# Editing a minibinder against a Xanthomonadaceae integron gene cassette protein

The target was an integron gene cassette protein from Xanthomonadaceae, possibly a single domain of it.

Target sequence: MDPISLEDLALLDVLQRIDQGHAPGHHSRALSERLVEAALAEAGEDGALILTDAGVERCKSLRHRVAADAEAAQVLKEREEAGQEAESP

Starting binder: SEEIEEKLKKQLNKMSKRDLYELFQSLSEEAYEEMKKILLKLMGVEEDEEVDIEELIEKLSEEDFQQLKKELLKVFVRMFKFWLKLAKNS

Co-folded model of the target and the binder:
Amino acid sequence: MDPISLEDLALLDVLQRIDQGHAPGHHSRALSERLVEAALAEAGEDGALILTDAGVERCKSLRHRVAADAEAAQVLKEREEAGQEAESP
Amino acid sequence: SEEIEEKLKKQLNKMSKRDLYELFQSLSEEAYEEMKKILLKLMGVEEDEEVDIEELIEKLSEEDFQQLKKELLKVFVRMFKFWLKLAKNS
């Protein structure tokens, strides 16, 4: 499994912050428009962005990839340590 | 985590100035403001001054471009660790 891309990690950070009530900010008007176009976010009653069901699912998927990447790295580290011990007289 | 940092570093090292600008525009407000502060310091511009971020990135020397990448890596490593910790605690 390929590690999470920088762009997807940034997307996770943005989506989680929207879910916590933080707007993307004025620098990211195009980002806000892209999230709405992709159906990941929508305007709520007060005009602030909220996640759609698809946005929530994307966020869950991205968190899973972060955890999987960390677990894969830990497994490799454990295998290297075990191999080094087996080689030591 | 050192293995994750190295994988993120490899991705970042492949990025052109245009790629970095597009990544910059995809950041959360908090991360964007942190990186903007670093960029303005490298270019000697006032933090409260309204600026064209794309133009500033294109004007970076190679040395400063590499420095900006190093700072962006730190931001992404922090993001990864933060979300990993949250995933384990939920």

All structures and binding effects here were computed rather than measured.

## Round 1: E3Q and S28I

E3Q with S28I gave a far poorer predicted binder and was dropped. The binder's Glu3 had rested on target Ala73, and its loop residue Ser28 had hydrogen-bonded to target Asp13. Branched isoleucine may have fitted that loop badly, but the variant could not be placed reliably, so the cause remained uncertain.

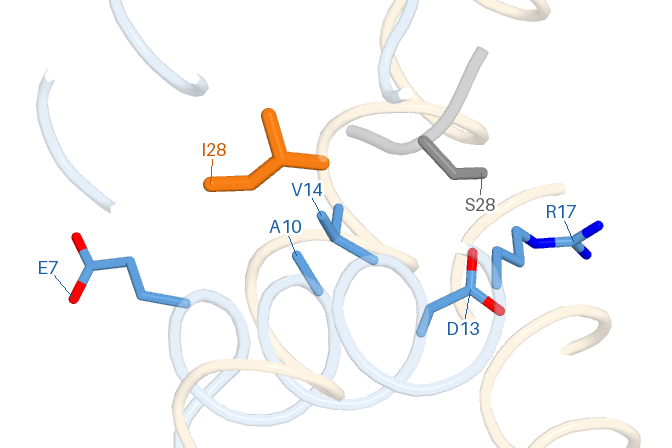
S28I overlaid on the starting pose near target Asp13, Val14 and Arg17, with the old side chain gray, the new one orange and target residues blue. The close-ups each come from a single predicted structure, whose polar contacts are dashed; the description keeps to bonds found in a majority of the models.

## Round 2: E3Y and L8F

These helix 1 edits made a better predicted binder, which became the parent sequence. Tyr3 lay against target Ala73 and Leu76, replacing a glutamate unfavorably close to target Glu80. Phe8 reached target Ile4, Leu6 and Leu9, where leucine had met only Leu6. Wider hydrophobic coverage, relief of charge repulsion or both could explain the gain.

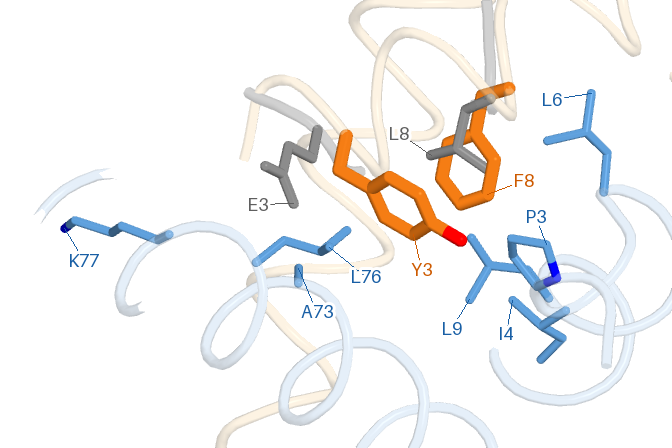
E3Y and L8F with target Ile4, Leu6, Leu9, Ala73 and Leu76.

## Round 3: Q25N and L86K

The Q25N/L86K variant was about as good a predicted binder as the parent sequence, which stayed. In helix 2, Asn25 lost glutamine's hydrogen bonds to target His27 and Ser28 and only grazed target Leu31 and Arg34, suggesting those bonds mattered little. Binder position 86 just brushed target Gln20 either way.

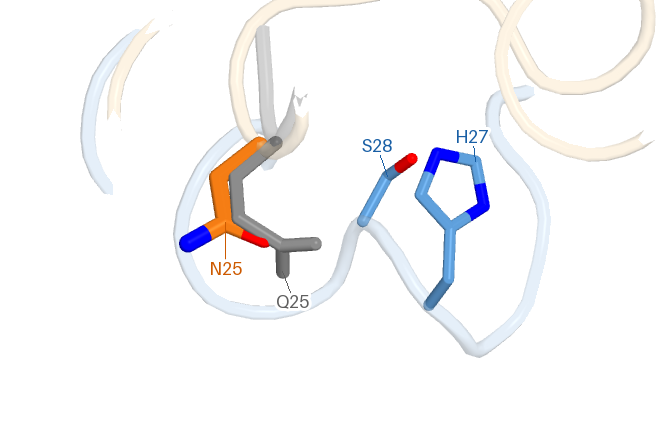
Q25N beside target His27 and Ser28.

## Round 4: E2K and F80W

A poorer predicted binder came from E2K and F80W, and both were discarded. Binder position 2 had no lasting contact with either charge. In helix 5, Trp80 kept target Val66, Asp69 and Ala70 but lost Ile4 and Leu9, while the binder's Phe76 left target Ala10. The larger ring probably fitted this pocket less well.

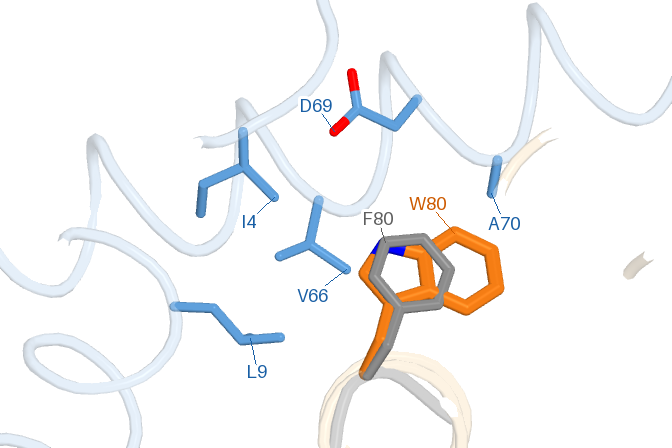
F80W among target Ile4, Leu9, Val66, Asp69 and Ala70.

## Round 5: Q25M and E63K

With Q25M and E63K, the design was neither a better nor a poorer predicted binder, so the parent sequence stood. Met25 traded a hydrogen bond to target His27 for packing against it and kept its backbone bond to target Ser28. The charge reversal at binder position 63 made no consistent target contact.

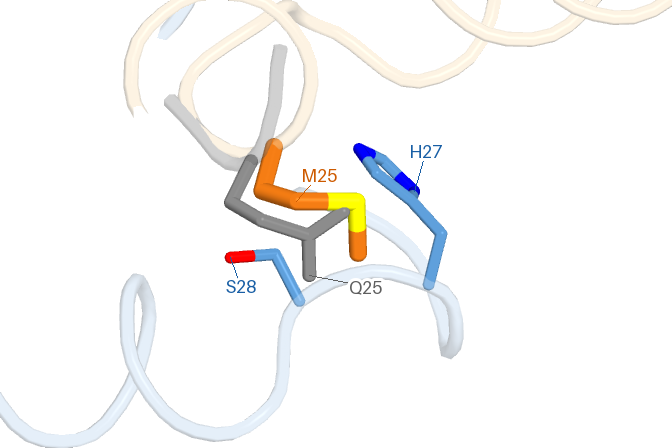
Q25M next to target His27 and Ser28.

## Round 6: F76W and M79Y

F76W and M79Y, both in helix 5, produced a poorer predicted binder and were rejected. Trp76 still covered target Leu6, Leu9 and Ala10, but Tyr79 only skimmed target Leu9 and Asp13, where flexible methionine had nestled. The binder's Trp83 also lost its hydrogen bond to Asp13. Either bulkier ring may have disturbed the fit.

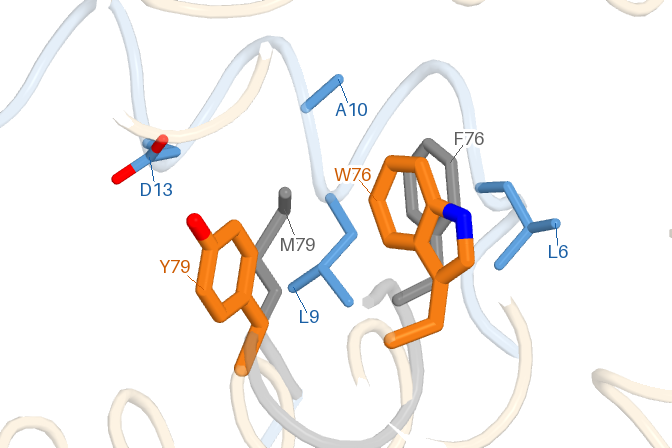
F76W and M79Y facing target Leu6, Leu9, Ala10 and Asp13.

## Round 7: Q25M and S90N

Pairing Q25M with S90N gave a comparable predicted binder, and neither was kept. Met25 again leaned on target His27, this time without the bond to target Ser28. At the binder's C terminus, Asn90 gave up only serine's faint touch on target Arg63.

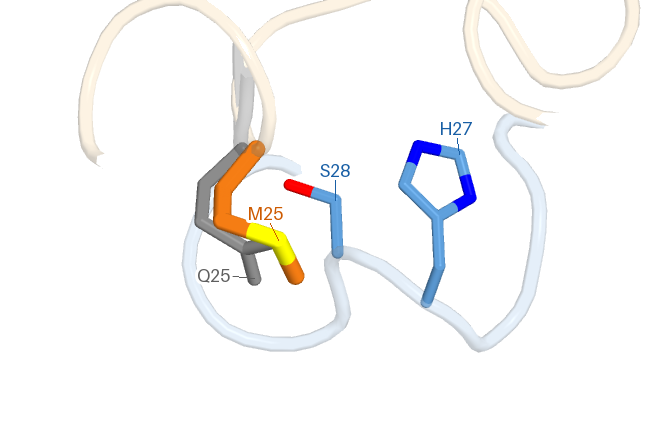
Q25M with target His27 and Ser28.

## Round 8: S28A and L84A

S28A and L84A yielded a better predicted binder, the new parent sequence. Ala28 exchanged serine's hydrogen bond to target Asp13 for packing on target Val14. Ala84 largely withdrew from target Val66 and Ala70, and the binder's Ile4 left target Asp69. A methyl group may suit Val14, but these mostly lost contacts did not clearly explain the gain.

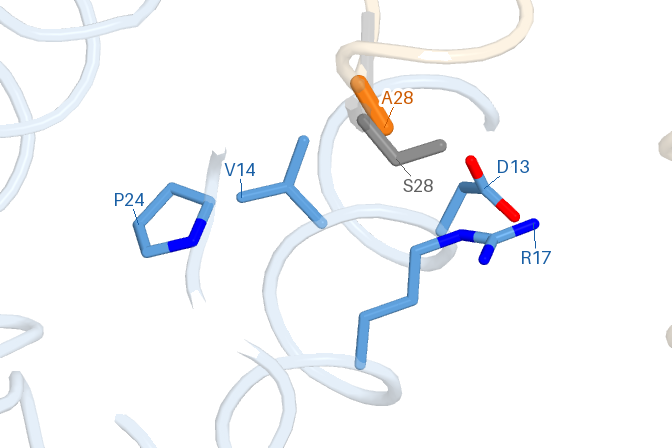
S28A near target Asp13, Val14, Arg17 and Pro24.

## Round 9: Y3S and L27H

The design carrying Y3S and L27H was a poorer predicted binder and was set aside. Ser3 lost tyrosine's hold on target Ala73 and Leu76. The binder's new His27 kept its backbone bond and reached target Ala10, but binder Phe76 lost target Leu9 and Ala10, and binder Trp83 lost its bond to target Asp13. New contacts elsewhere, including binder Ser26 to target Arg34, apparently did not compensate.

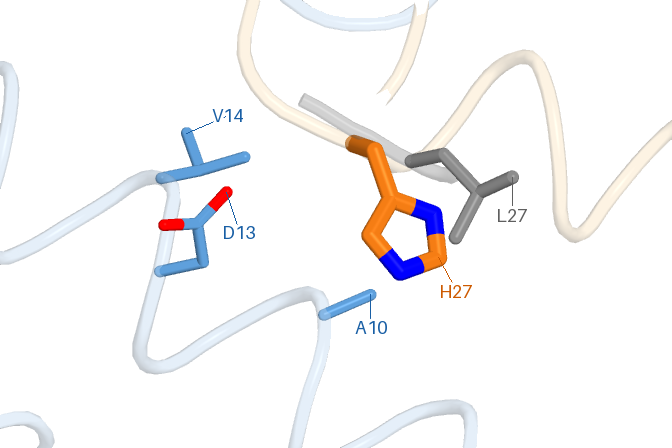
L27H beside target Ala10, Asp13 and Val14.

## Round 10: K7I and E29Y

K7I plus E29Y made an equivalent predicted binder, leaving the parent sequence in place. Ile7 sat on target Pro3 as lysine had. In helix 3, Tyr29 swapped glutamate's hydrogen bond to the target His26 backbone for packing on target His27, perhaps an even trade.

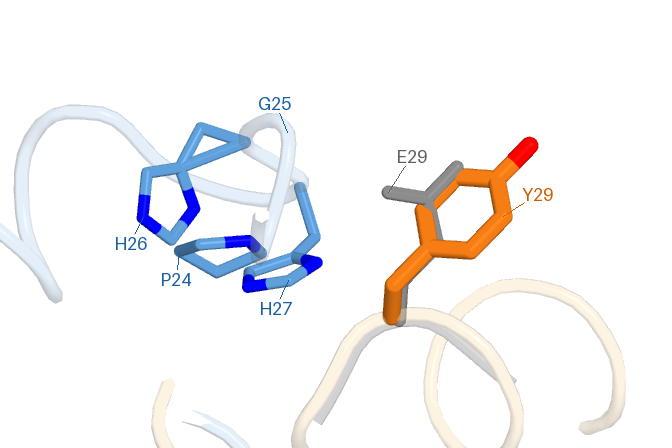
E29Y along target Pro24, Gly25, His26 and His27.

## Round 11: A28D and E29Q

The predicted binder was no better or poorer for A28D and E29Q, and they were not retained. Asp28 left target Val14 and formed a salt bridge with target Arg17, but repulsion from nearby target Asp13 may have offset it. Gln29 kept the bond to target His26 and added contacts with target Pro24, Gly25 and His27.

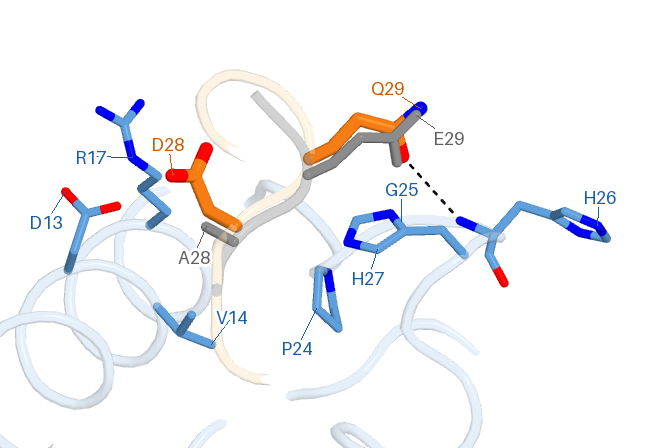
A28D and E29Q with target Asp13, Arg17 and Pro24 through His27.

## Round 12: L12M and L27M

L12M and L27M resulted in a similar predicted binder, and the parent sequence remained. Met12 still packed against target Leu6. Met27 preserved the hydrogen bond to target His27, which used the binder's backbone and so did not require leucine.

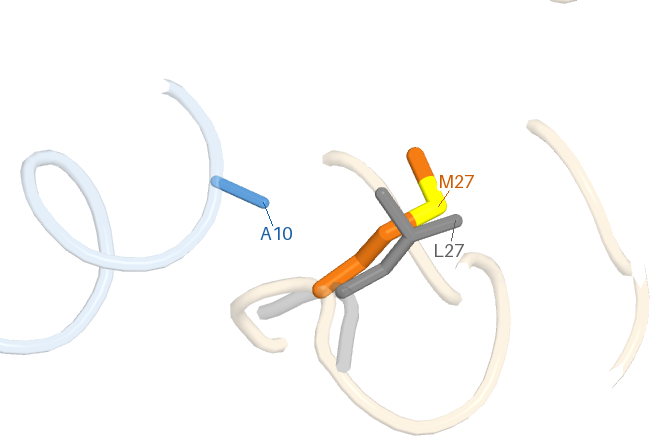
L27M near target Ala10.

## Round 13: E29S and M79K

After E29S and M79K, the design was much the same as a predicted binder and was not adopted. Ser29 lost the bond to target His26 but bonded backbone to backbone with target Pro24. Lys79 packed on target Leu9 and Asp13, its long chain probably mimicking methionine, and added a salt bridge to Asp13. Meanwhile, binder Trp83 lost its packing on Asp13.

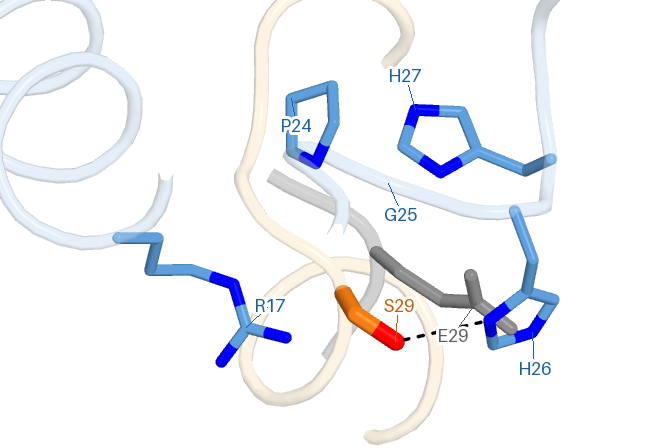
E29S near target Arg17 and Pro24 through His27.

## Round 14: Y32F and E63K

Y32F with E63K was an equally good predicted binder, so the parent sequence was unchanged. In helix 3, Phe32 met target His27 as tyrosine had, suggesting that the hydroxyl was dispensable. Binder Lys63 again found no stable target partner.

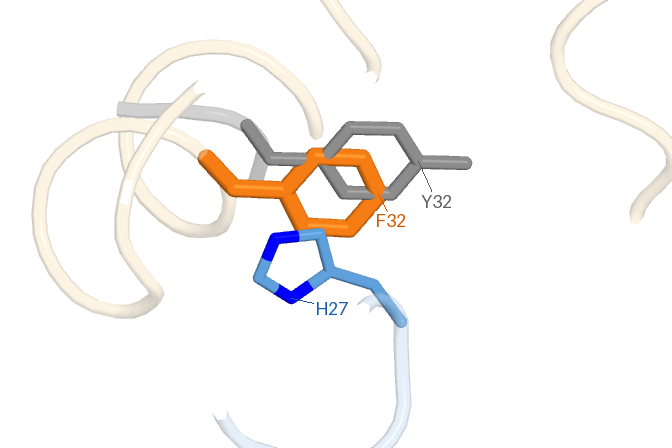
Y32F against target His27.

## Round 15: Q11F and A84R

Q11F and A84R left the design level as a predicted binder, and neither carried forward. The binder's Gln11 had hydrogen-bonded to the backbone of target Ile4 and Leu6. Phe11 could not, but its packing on target Asp2, Pro3 and Leu6 may have compensated. Arg84 rested on target Ala70.

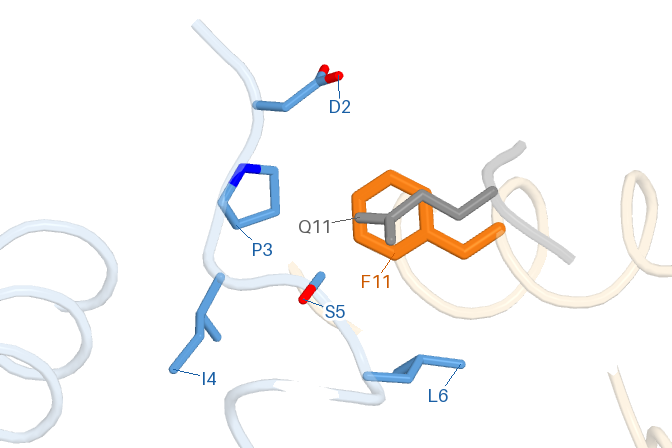
Q11F alongside target Asp2 through Leu6.

## Round 16: Q25D and Y32F

Combining Q25D and Y32F gave a predicted binder on a par with the parent sequence, which was kept. Asp25 formed a salt bridge and a backbone hydrogen bond with target Arg34, which glutamine had only grazed. Phe32 stayed on target His27. Water competes for surface charges, perhaps explaining why the bridge brought no gain.

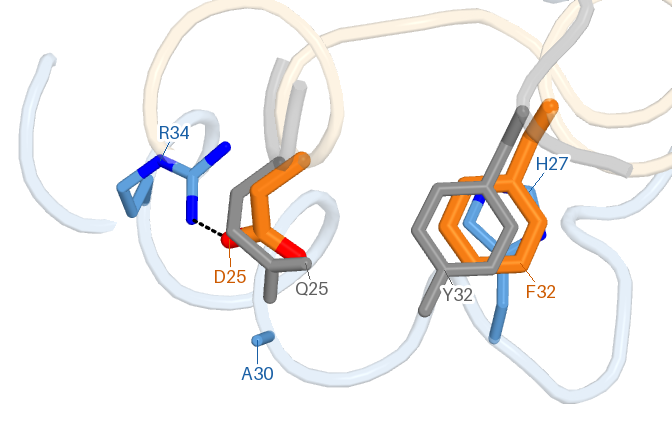
Q25D and Y32F with target His27, Ala30 and Arg34.

## Round 17: K7S and A31Y

K7S together with A31Y made a better predicted binder and became the parent sequence. Ser7 maintained contact with target Pro3. In helix 3, Tyr31 reached target Asp13, where alanine had made no lasting contact. Binder Ile4, Ala28 and Ala87 also gained packing on target Asp69, Arg17 and Ala67, respectively. The ring plausibly filled a gap, though neither edit was tested alone.

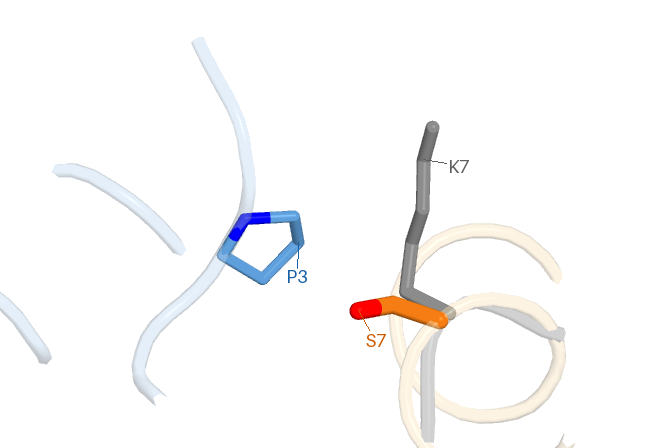
K7S beside target Pro3.

## Round 18: L23W and E29M

A far poorer predicted binder followed from L23W and E29M, which were discarded. In helix 2, Trp23 kept target Leu6 and Glu7, adding Ala10 and a bond to the Leu6 backbone. However, binder Phe76 lost target Leu9 and Ala10, and binder Phe80 lost Leu9, suggesting that tryptophan crowded helix 5. Met29 also forfeited glutamate's hydrogen bonds to target Pro24 and His26.

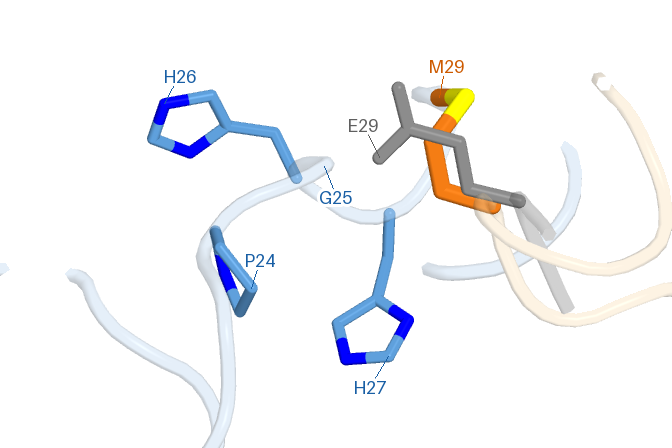
E29M by target Pro24, Gly25, His26 and His27.

## Round 19: S1V and E29L

S1V and E29L made the design a far poorer predicted binder, and the parent sequence stayed. Val1 lost only a glancing contact with target Ala73. Leu29 packed on target His26 and bonded to it through its own backbone, but lost target Pro24 and Gly25. A purely hydrocarbon side chain may suit this loop badly, although the contacts hardly accounted for so large a drop.

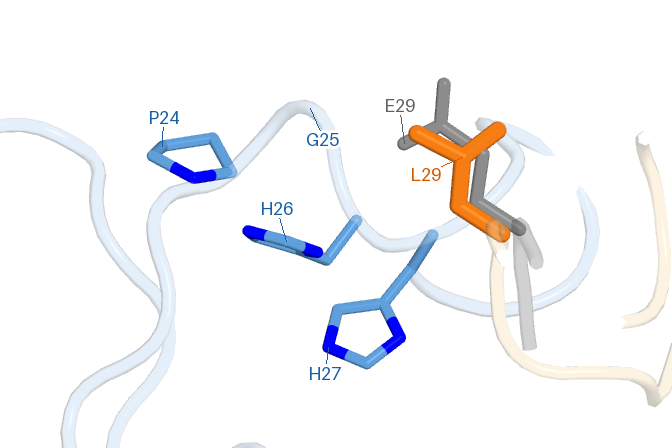
E29L by target Pro24, Gly25, His26 and His27.

## The final design

The best design came from round 17 and carried E3Y, K7S, L8F, S28A, A31Y and L84A. It was a far better predicted binder than the start, with a confidently modelled interface.

Final binder: SEYIEESFKKQLNKMSKRDLYELFQSLAEEYYEEMKKILLKLMGVEEDEEVDIEELIEKLSEEDFQQLKKELLKVFVRMFKFWAKLAKNS

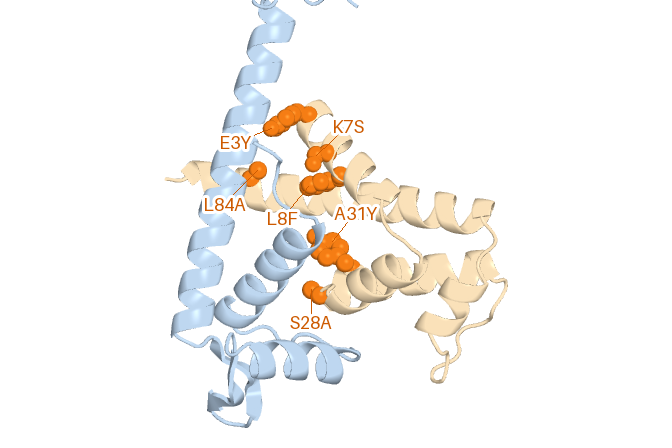
The final complex, with the target pale blue, the binder pale orange and side chains that differ from the start as orange spheres.

## What this target wants from a binder

The predictions favored hydrophobic coverage of target Ile4, Leu6 and Leu9, supplied by binder Phe8, Leu12, Leu23, Phe76 and Phe80. They also favored aromatic rings at binder position 3, over target Ala73 and Leu76, and position 31, against target Asp13. Near Asp13, a flexible methionine or lysine suited binder position 79. The unedited binder residues Trp83 and Glu30 supplied a hydrogen bond to Asp13 and a salt bridge to target Arg17.

Along the target's Pro24 to His27 stretch, the predictions favored a side chain capable of hydrogen bonding at binder position 29 and accepted either ring tried at 32. Alanine served at binder positions 28 and 84, while 25 was permissive, and new salt bridges brought no clear benefit.

Because edits came in pairs, individual blame remained an inference. Still, the predictions argued against tryptophan at binder positions 23, 76 or 80, tyrosine at 79, isoleucine at 28, and leucine or methionine at 29. Every variant that pulled binder Phe76 off target Ala10 was a poorer predicted binder, so the predictions favored adding contacts while leaving that core packing intact.